Designing a minibinder against a Winogradskyella tetratricopeptide repeat protein

This site asks a binder to satisfy several kinds of chemistry at once. Its helices mix leucine, isoleucine and aromatic side chains with charges of both signs, and a polar loop lies beside them. A partner has to cover the nonpolar groups without leaving the polar ones stranded. The target is a tetratricopeptide repeat protein from Winogradskyella, and the binder is a 75-residue minibinder. All structures and binding outcomes here came from computation, and none was measured.

Target sequence: MSDICLNHIENYWKTRTKISNQLFEEKQFEKALIDYKNAIYRSEVLNNHPSSCKELGIPFAQIYLVSCNNLINTYEELGNLSEVEKMLKRKIYFILHFKNSEHTDKTILQSELSRAALAYLNFTEQEGGHNKKQTQLYKTLKSEIRS

Starting binder: MKPFEEMSLEELIEEQLRRAREYLEEKGKSPEEITDEDLDIVLGSFLEALEEKDPEPEEYLKAYDEMKRIVKERL

Predicted complex (target, then binder):
């Protein structure tokens, strides 16, 4: 992937996210969802090039986590709770994958993992799934951040 | 190469070992020099395939840690 292509992908992400944010503010959640999905797809391409993104000053982890949060908020507004759960899991996978990367800010990932883990636990409790294993999961995820 | 979802566990392990050795050769590193960050890079495709199964976060973490352990052990 060339540096020109990566910069183009970042700019496309910014544009789609800006359009989607406006649609979200206007409460056009179905339309916002379409553009947020286009945005997160581009952020996933950036995730495959962490070293090049760092060299270019492209904050790929922040970009991806913003896209995840935007989709979560939009799915919540649409009442699509299965997709909310799926996106919360996708945030956790991403953070676990990149927690050791020299190309990311560990403090940002630590904060986002704590938030995602709590949101996921609360979500599963609301859906009637609370149990001892889920409590242990939360403790395990917190320990992965602090190591 | 066949898709990861068609591979047995042993086939998956051998593929990760092949990728790890190729990665180490490209970096000029010995197996003893491999870091968790290196393994996170090497295992990228394995993790993508794991994510497609929509696992519980505990299942994801367990599979991830176990694959890293196996690769470190057999390098």
């Amino acid at each position: 992937m060339s540096d020109i292509c990566l910069n183009h992908i970042e700019n496309y992400w910014k544009t789609r996210t800006k359009i989607s944010n406006q649609l979200f503010e206007e409460k056009q959640f179905e339309k916002a969802l379409i553009d947020y999905k286009n945005a997160i797809y581009r952020s996933e391409v950036l995730n495959n090039h962490p070293s090049s993104c760092k060299e270019l000053g492209i904050p790929f982890a922040q970009i991806y986590l913003v896209s995840c949060n935007n989709l979560i908020n939009t799915y919540e507004e649409l009442g699509n709770l299965s997709e909310v759960e799926k996106m919360l899991k996708r945030k956790i996978y991403f953070i676990l994958h990149f927690k050791n990367s020299e190309h990311t800010d560990k403090t940002i990932l630590q904060s986002e993992l704590s938030r995602a883990a709590l949101a996921y636990l609360n979500f599963t409790e609301q859906e009637g799934g609370h149990n001892k294993k889920q409590t242990q999961l939360y403790k395990t995820l917190k320990s992965e951040i602090r190591s | 190469m066949k898709p990861f979802e068609e591979m047995s566990l042993e086939e998956l392990i051998e593929e990760q070992l092949r990728r790890a050795r190729e990665y180490l050769e490209e970096k000029g590193k010995s197996p003893e020099e491999i870091t968790d960050e290196d393994l996170d890079i090497v295992l990228g495709s394995f993790l993508e395939a794991l994510e497609e199964k929509d696992p519980e976060p505990e299942e994801y973490l367990k599979a991830y840690d176990e694959m890293k352990r196996i690769v470190k052990e057999r390098l």

In the starting model, the binder's second helix ran from the target loop around Asn100 to Glu102, past target His97, to target Tyr93. The binder loop that followed met target Lys89 and Tyr120, and the third helix lay against target Ile92, Leu96 and Glu144. Each trial was built on the best design so far, called the reference, and compared with it.

Trial 1 changed binder Leu61 to Tyr. Once this replacement was introduced, the design became a much weaker predicted binder. Leu61, in the third helix, had packed against target Leu96 and Glu144, and the variant could not be placed reliably on the target. A long, rigid ring may not fit the space that suited leucine.

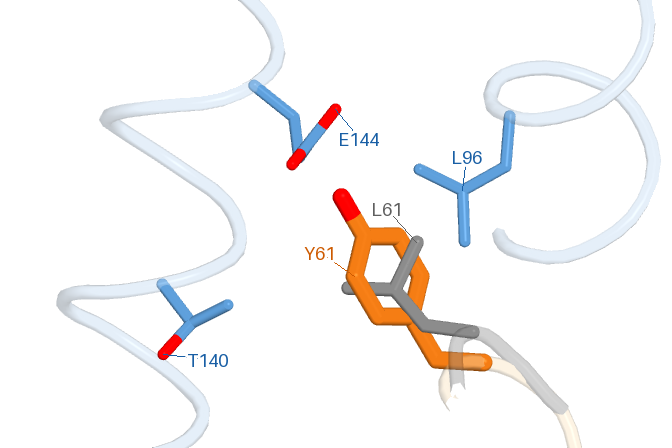
Leu61 to Tyr, overlaid on the earlier pose near target Leu96, Thr140 and Glu144, with the old side chain gray, the new one orange and target residues blue. Each close-up shows one of several predicted models, with close polar atoms joined by dashes; the text follows the consensus of the predictions, so the two can differ.

Trial 2 combined binder Leu47 to Gln with Asp54 to Glu. Against the target, this variant was predicted to perform worse than the reference. In the second helix, Gln47 still rested on target His97 and added a hydrogen bond to it. In the loop, Glu54 kept the backbone hydrogen bond to target Lys89, but its salt bridge moved from Lys89 to target Lys86. Binder Asp40 also lost its backbone bond to His97. These losses may have outweighed the new polar contacts, though neither replacement can be blamed alone.

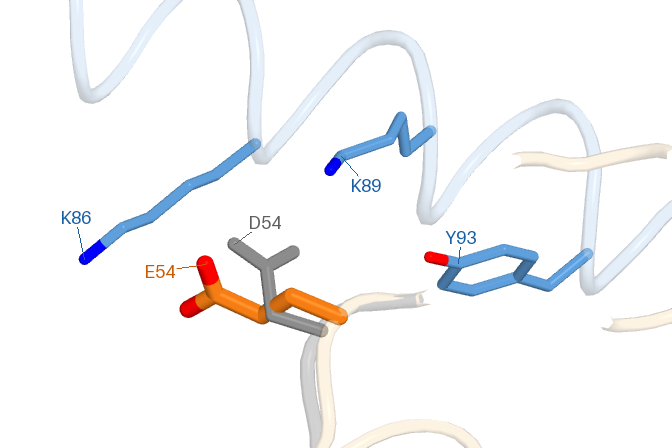
Asp54 to Glu, with target Lys86, Lys89 and Tyr93.

Trial 3 changed binder Ile41 to Glu, and predicted binding improved. Neither side chain made a steady contact with the target from this position in the second helix, so the contacts do not explain the gain. Glutamate may simply suit a solvent-facing spot better than isoleucine. Glu41 was carried forward.

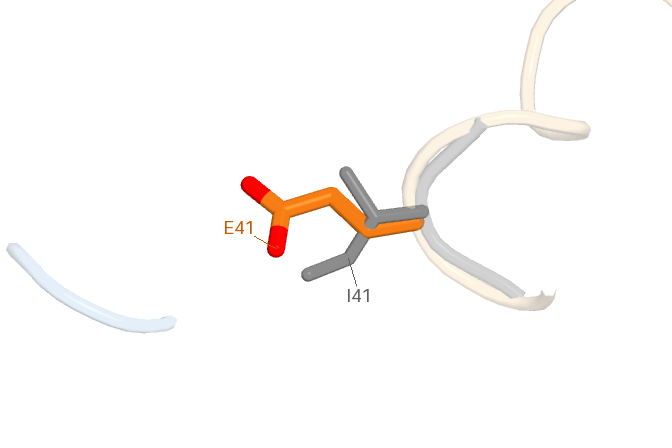
Ile41 to Glu, with no target residue close enough to be drawn.

Trial 4 paired binder Asp54 to Trp with Glu56 to Val. As a result, predicted affinity fell sharply, and no dependable complex emerged. Asp54 had formed a salt bridge with target Lys89, and Glu56 a hydrogen bond with target Tyr120. Neither new side chain carries a charge, so the binder loop had plausibly lost its match to this polar patch.

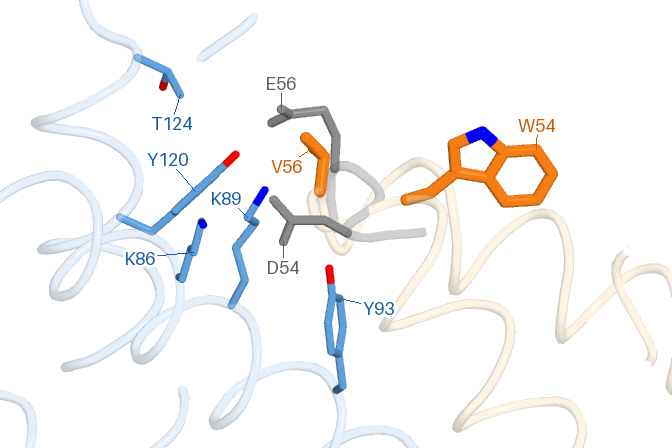
Asp54 to Trp and Glu56 to Val, overlaid on the earlier pose near target Lys86, Lys89, Tyr93 and Tyr120.

Trial 5 changed binder Glu37 to Tyr and Pro55 to Ala. With both in place, the design was expected to bind far more weakly, and its position on the target was uncertain. Glu37, early in the second helix, had lain against target Ser101 and hydrogen-bonded to the backbone of target Glu102. Pro55 had packed on target Tyr93 from the binder loop. Losing the carboxylate or loosening that loop could each have been responsible.

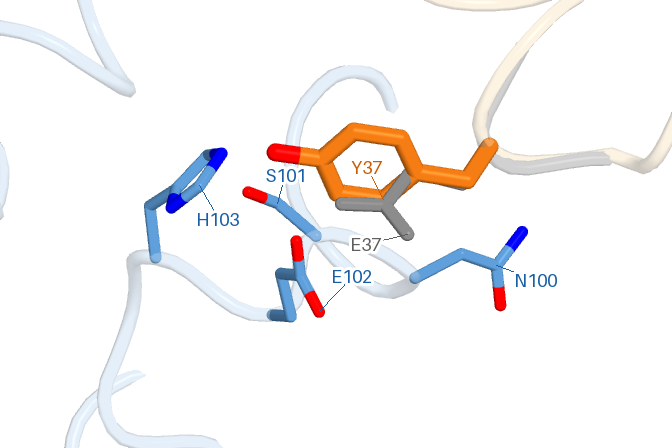
Glu37 to Tyr, overlaid on the earlier pose beside target Asn100, Ser101, Glu102 and His103.

Trial 6 combined binder Asp40 to Leu with Asp65 to Ser. The variant performed far worse than the reference in the prediction and gave no trustworthy pose. Asp40 had hydrogen-bonded to target Asn100 and, through backbone, to target His97. Leucine would put a nonpolar group among those polar partners. Ser65 removed a negative charge that had sat near target Glu144, but any relief did not rescue the pair.

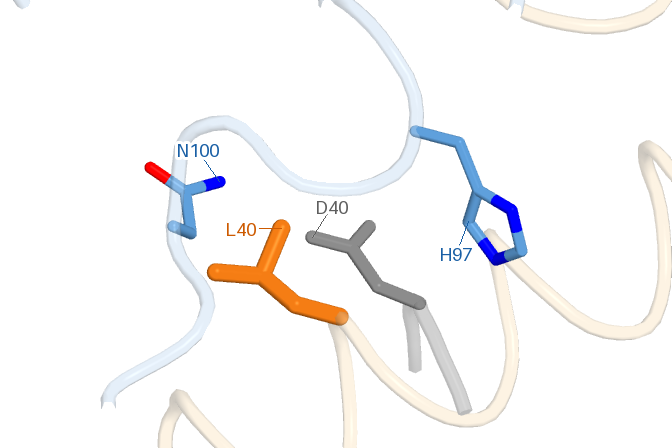
Asp40 to Leu, overlaid on the earlier pose near target His97 and Asn100.

Trial 7 changed binder Asp40 to Ser and Glu58 to Asp, and modelled binding improved. Ser40 gave up the bond to target Asn100 but hydrogen-bonded more extensively with target His97, at both its backbone and its side chain. In the third helix, Asp58 packed against target Leu137, which Glu58 had only grazed. Binder Glu37 also gained hydrogen bonds to target Ser101 and His103, and binder Glu56 a salt bridge to target Lys89. The shorter side chains may have let the surfaces settle together, though their separate shares are unknown. Both entered the reference.

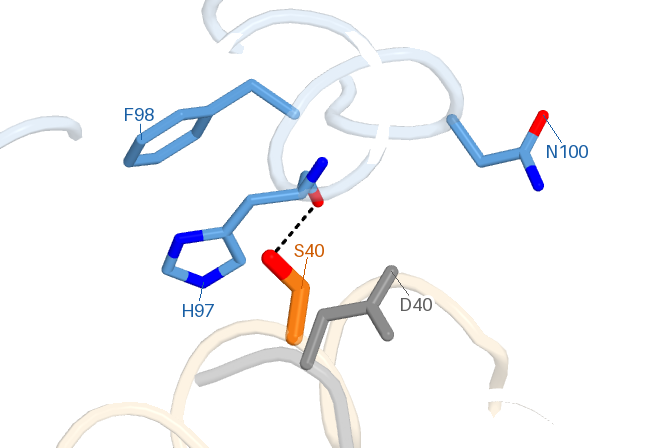
Asp40 to Ser, with target His97, Phe98 and Asn100.

Trial 8 changed binder Leu47 to His, and predicted affinity held about level. The ring kept leucine's contact with target His97 and reached target Tyr93 as well. Binder Tyr64 gained a hydrogen bond to His97, while binder Glu37 lost its bonds to target Ser101 and Glu102. Gains and losses may have cancelled, and the reference kept Leu47.

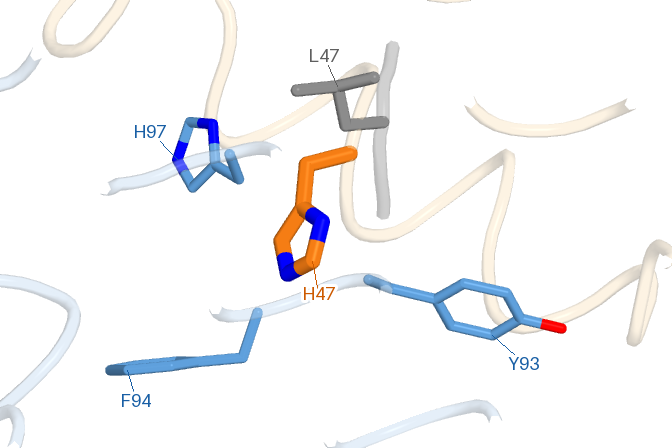
Leu47 to His, with target Tyr93, Phe94 and His97.

Trial 9 paired binder Pro57 to Leu with Asp58 to Tyr. Once these were introduced, the design became a far weaker binder in the model, with no convincing placement. Pro57, at the start of the third helix, had nestled among target Lys89, Ile92, Tyr120 and Leu137, and Asp58 had touched that same leucine. Two larger side chains may have crowded this spot, and losing proline may also have unsettled the start of the helix.

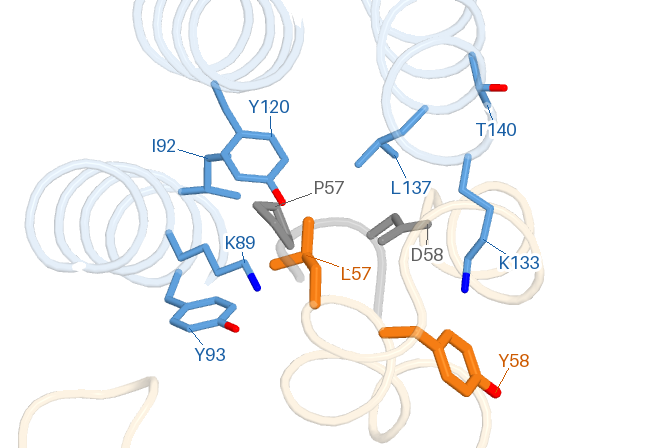
Pro57 to Leu and Asp58 to Tyr, with target residues including Lys89, Ile92, Tyr120 and Leu137.

Trial 10 changed binder Glu37 to Pro. This variant was predicted to perform far worse than the reference. Glu37 had hydrogen-bonded to target Ser101, His103 and the backbone of Glu102, which a proline side chain cannot do. The binder shifted, leaving Pro37 just brushing target Arg42, and binder Ser40, Asp54 and Tyr64 lost hydrogen bonds too. The grip on the target loop therefore seems to help position the whole binder.

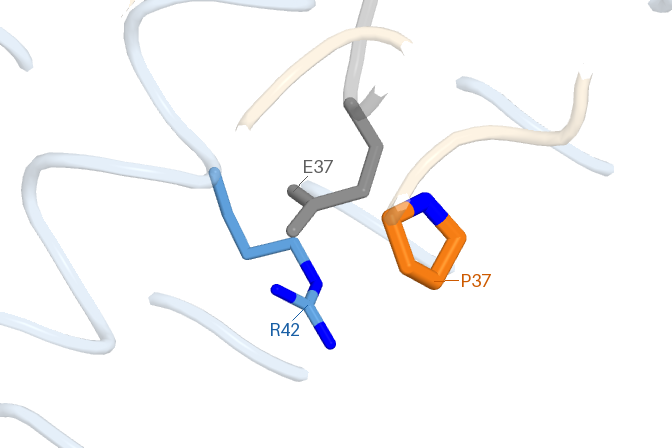
Glu37 to Pro near target Arg42, with the old binder overlaid on the new pose.

Trial 11 combined binder Leu47 to Phe with Pro57 to Glu. Predicted binding suffered badly, and the model found no reliable arrangement. Phe47 put a larger group where leucine had met target His97, while Glu57 put a charge where proline had packed against target Ile92 and Leu137. Since position 47 had already accepted a histidine ring, the loss of proline is the likelier cause, but it was not tested alone.

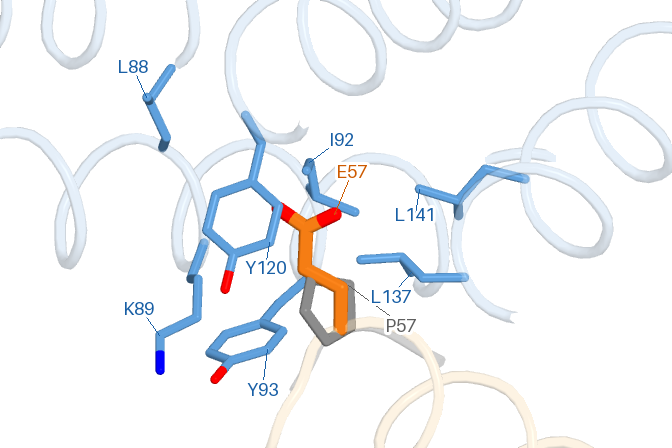
Pro57 to Glu, overlaid on the earlier pose among target Lys89, Ile92, Tyr120 and Leu137.

Trial 12 changed binder Phe4 to Tyr and Glu37 to Asp. As a result, computed affinity increased. Position 4, near the binder's amino terminus, had no lasting target contact before or after. Asp37 kept the hydrogen bonds to target Ser101 and the Glu102 backbone, but let go of target His103 and sat near the like charge of Glu102. Binder Asp36 came to rest on target Asn100, while binder Ser40 and Tyr60 each lost a bond to the target backbone. A shorter acid may draw the helix toward the loop, but these mixed changes do not clearly account for the gain. Both replacements were kept.

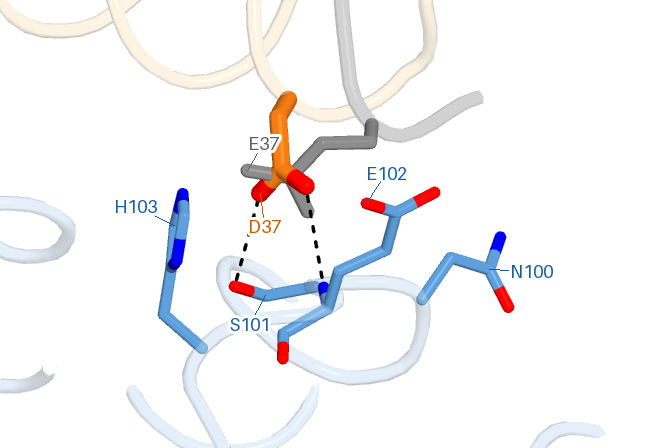
Glu37 to Asp, with target Asn100, Ser101, Glu102 and His103.

Trial 13 paired binder Glu51 to Tyr with Glu56 to Met. With these introduced, the design became a much weaker predicted binder and could not be placed with confidence. Glu51, late in the second helix, had packed on target Tyr93. Glu56 had bonded to target Lys89 and Tyr120, despite lying near target Glu85. Methionine cannot supply that salt bridge, and removing both acids may have spoiled the match to the nearby basic residues.

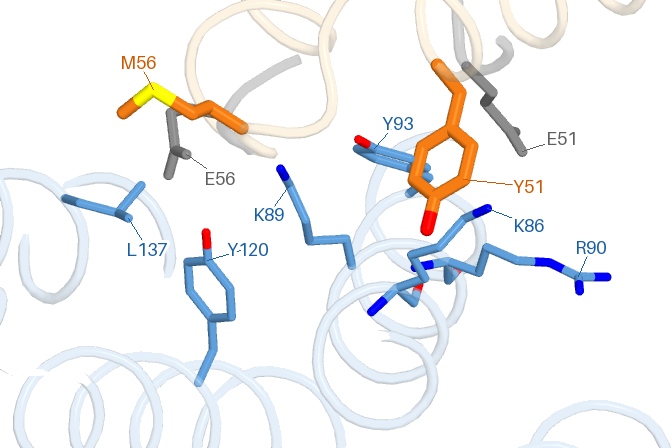
Glu51 to Tyr and Glu56 to Met, overlaid on the earlier pose near target Lys89, Arg90, Tyr93 and Tyr120.

Trial 14 changed binder Glu56 to Arg and Tyr60 to Lys. Against the target, the variant was expected to perform far worse than the reference, and no credible pose was found. Arg56 reversed the charge that had paired with target Lys89. Lys60 replaced a third-helix ring that had covered target Tyr93 and Leu96. Either repulsion or lost packing could explain the result.

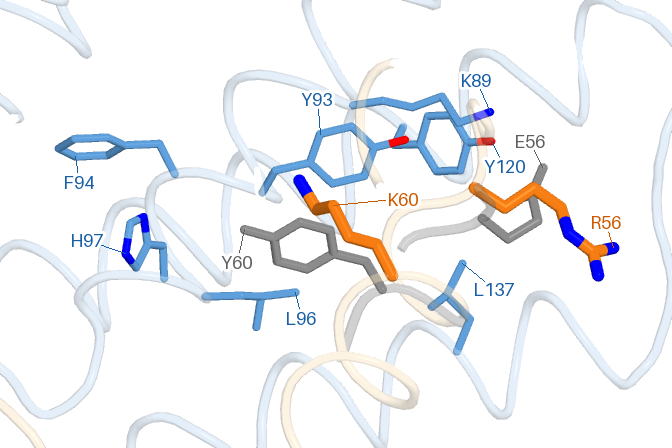
Glu56 to Arg and Tyr60 to Lys, overlaid on the earlier pose near target Lys89, Tyr93, Leu96 and Tyr120.

Trial 15 combined binder Leu47 to Thr with Glu48 to Gln, and predicted binding was essentially unaffected. Thr47 stayed against target His97 and hydrogen-bonded to it. Gln48 bonded to target Asn48, which glutamate had scarcely reached. Binder Glu41 picked up contacts with target Pro50 and Ser51, but binder Ser40 lost a bond to His97. New hydrogen bonds may offer little when they merely replace bonds to water. The reference was unchanged.

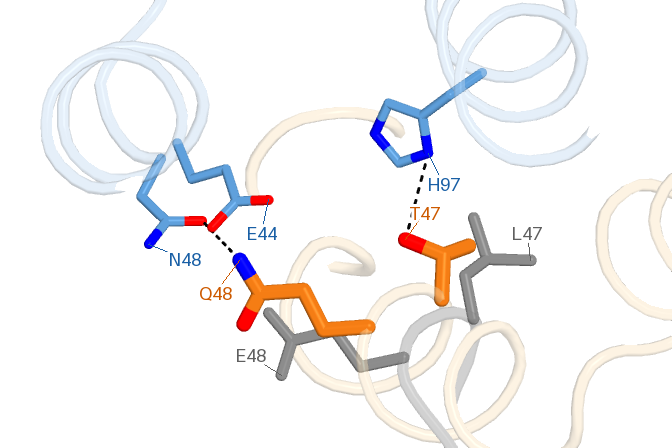
Leu47 to Thr and Glu48 to Gln, with target Glu44, Asn48 and His97.

Trial 16 changed binder Asp37 to Thr, and predicted affinity dropped steeply. The binder took up a different pose, in which Thr37 only grazed target Arg42 and the bonds to target Ser101 and Glu102 were gone. Threonine can hydrogen-bond, so polarity alone appears insufficient. The target loop seems to prefer a carboxylate, which fits the results with glutamate, aspartate, proline and tyrosine.

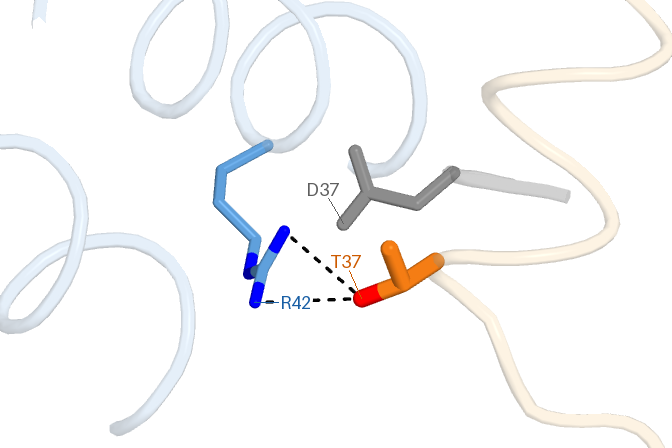
Asp37 to Thr near target Arg42, with the old binder overlaid on the new pose.

Trial 17 paired binder Asp36 to His with Glu51 to Ile. Once both were introduced, the design was predicted to bind far more weakly. It again adopted a different pose. His36 lay against target Met1, Cys5 and Ile9, whereas Asp36 had touched target Asn100. Ile51 retained the contact with target Tyr93 and added target Lys86, Lys89 and Arg90. Broader packing evidently did not compensate, perhaps because both acids had helped orient the second helix.

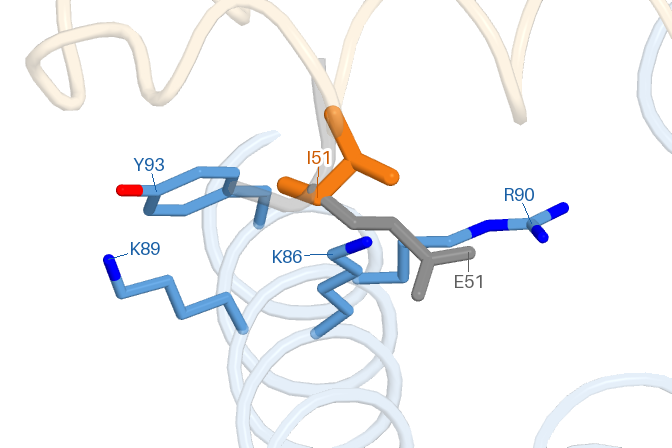
Glu51 to Ile near target Lys86, Lys89, Arg90 and Tyr93, with the old binder overlaid on the new pose.

The best design overall came from trial 12 and carried Phe4 to Tyr, Glu37 to Asp, Asp40 to Ser, Ile41 to Glu and Glu58 to Asp. It was predicted to bind far better than the starting design, with a confidently modelled interface.

Final binder: MKPYEEMSLEELIEEQLRRAREYLEEKGKSPEEITDDDLSEVLGSFLEALEEKDPEPDEYLKAYDEMKRIVKERL

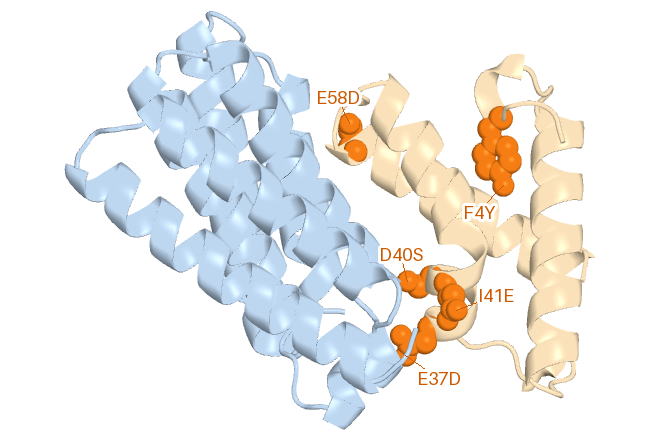
The whole final complex, with the target pale blue, the binder pale orange and side chains that differ from the start as orange spheres.

The predictions favor a binder with polar anchors on either side of a closely fitted core. At the target's Ser101 and Glu102 loop, they favor an acid at binder position 37, where proline and threonine were each very costly. Nearby, the best design placed a small polar Ser40 against target His97 and Asp36 against target Asn100. At the other end, they favor keeping binder Asp54 and Glu56 paired with target Lys89, and Glu51 beside target Tyr93, although these positions were only changed in combinations.

Between the anchors, the predictions favor compact prolines at binder positions 55 and 57, a short Asp58, an aromatic Tyr60 and an aliphatic Leu61, which together cover target Ile92, Tyr93, Leu96 and Leu137. Only Leu61 was tested alone. Binder Tyr64, never varied, lay against target His97. Position 47 was more forgiving, accepting histidine and, alongside Gln48, threonine, while position 41 did better as glutamate than as isoleucine. The predictions argue against adding bulk or long charged side chains to the core, removing the anchoring acids, and assuming that an extra contact means tighter binding.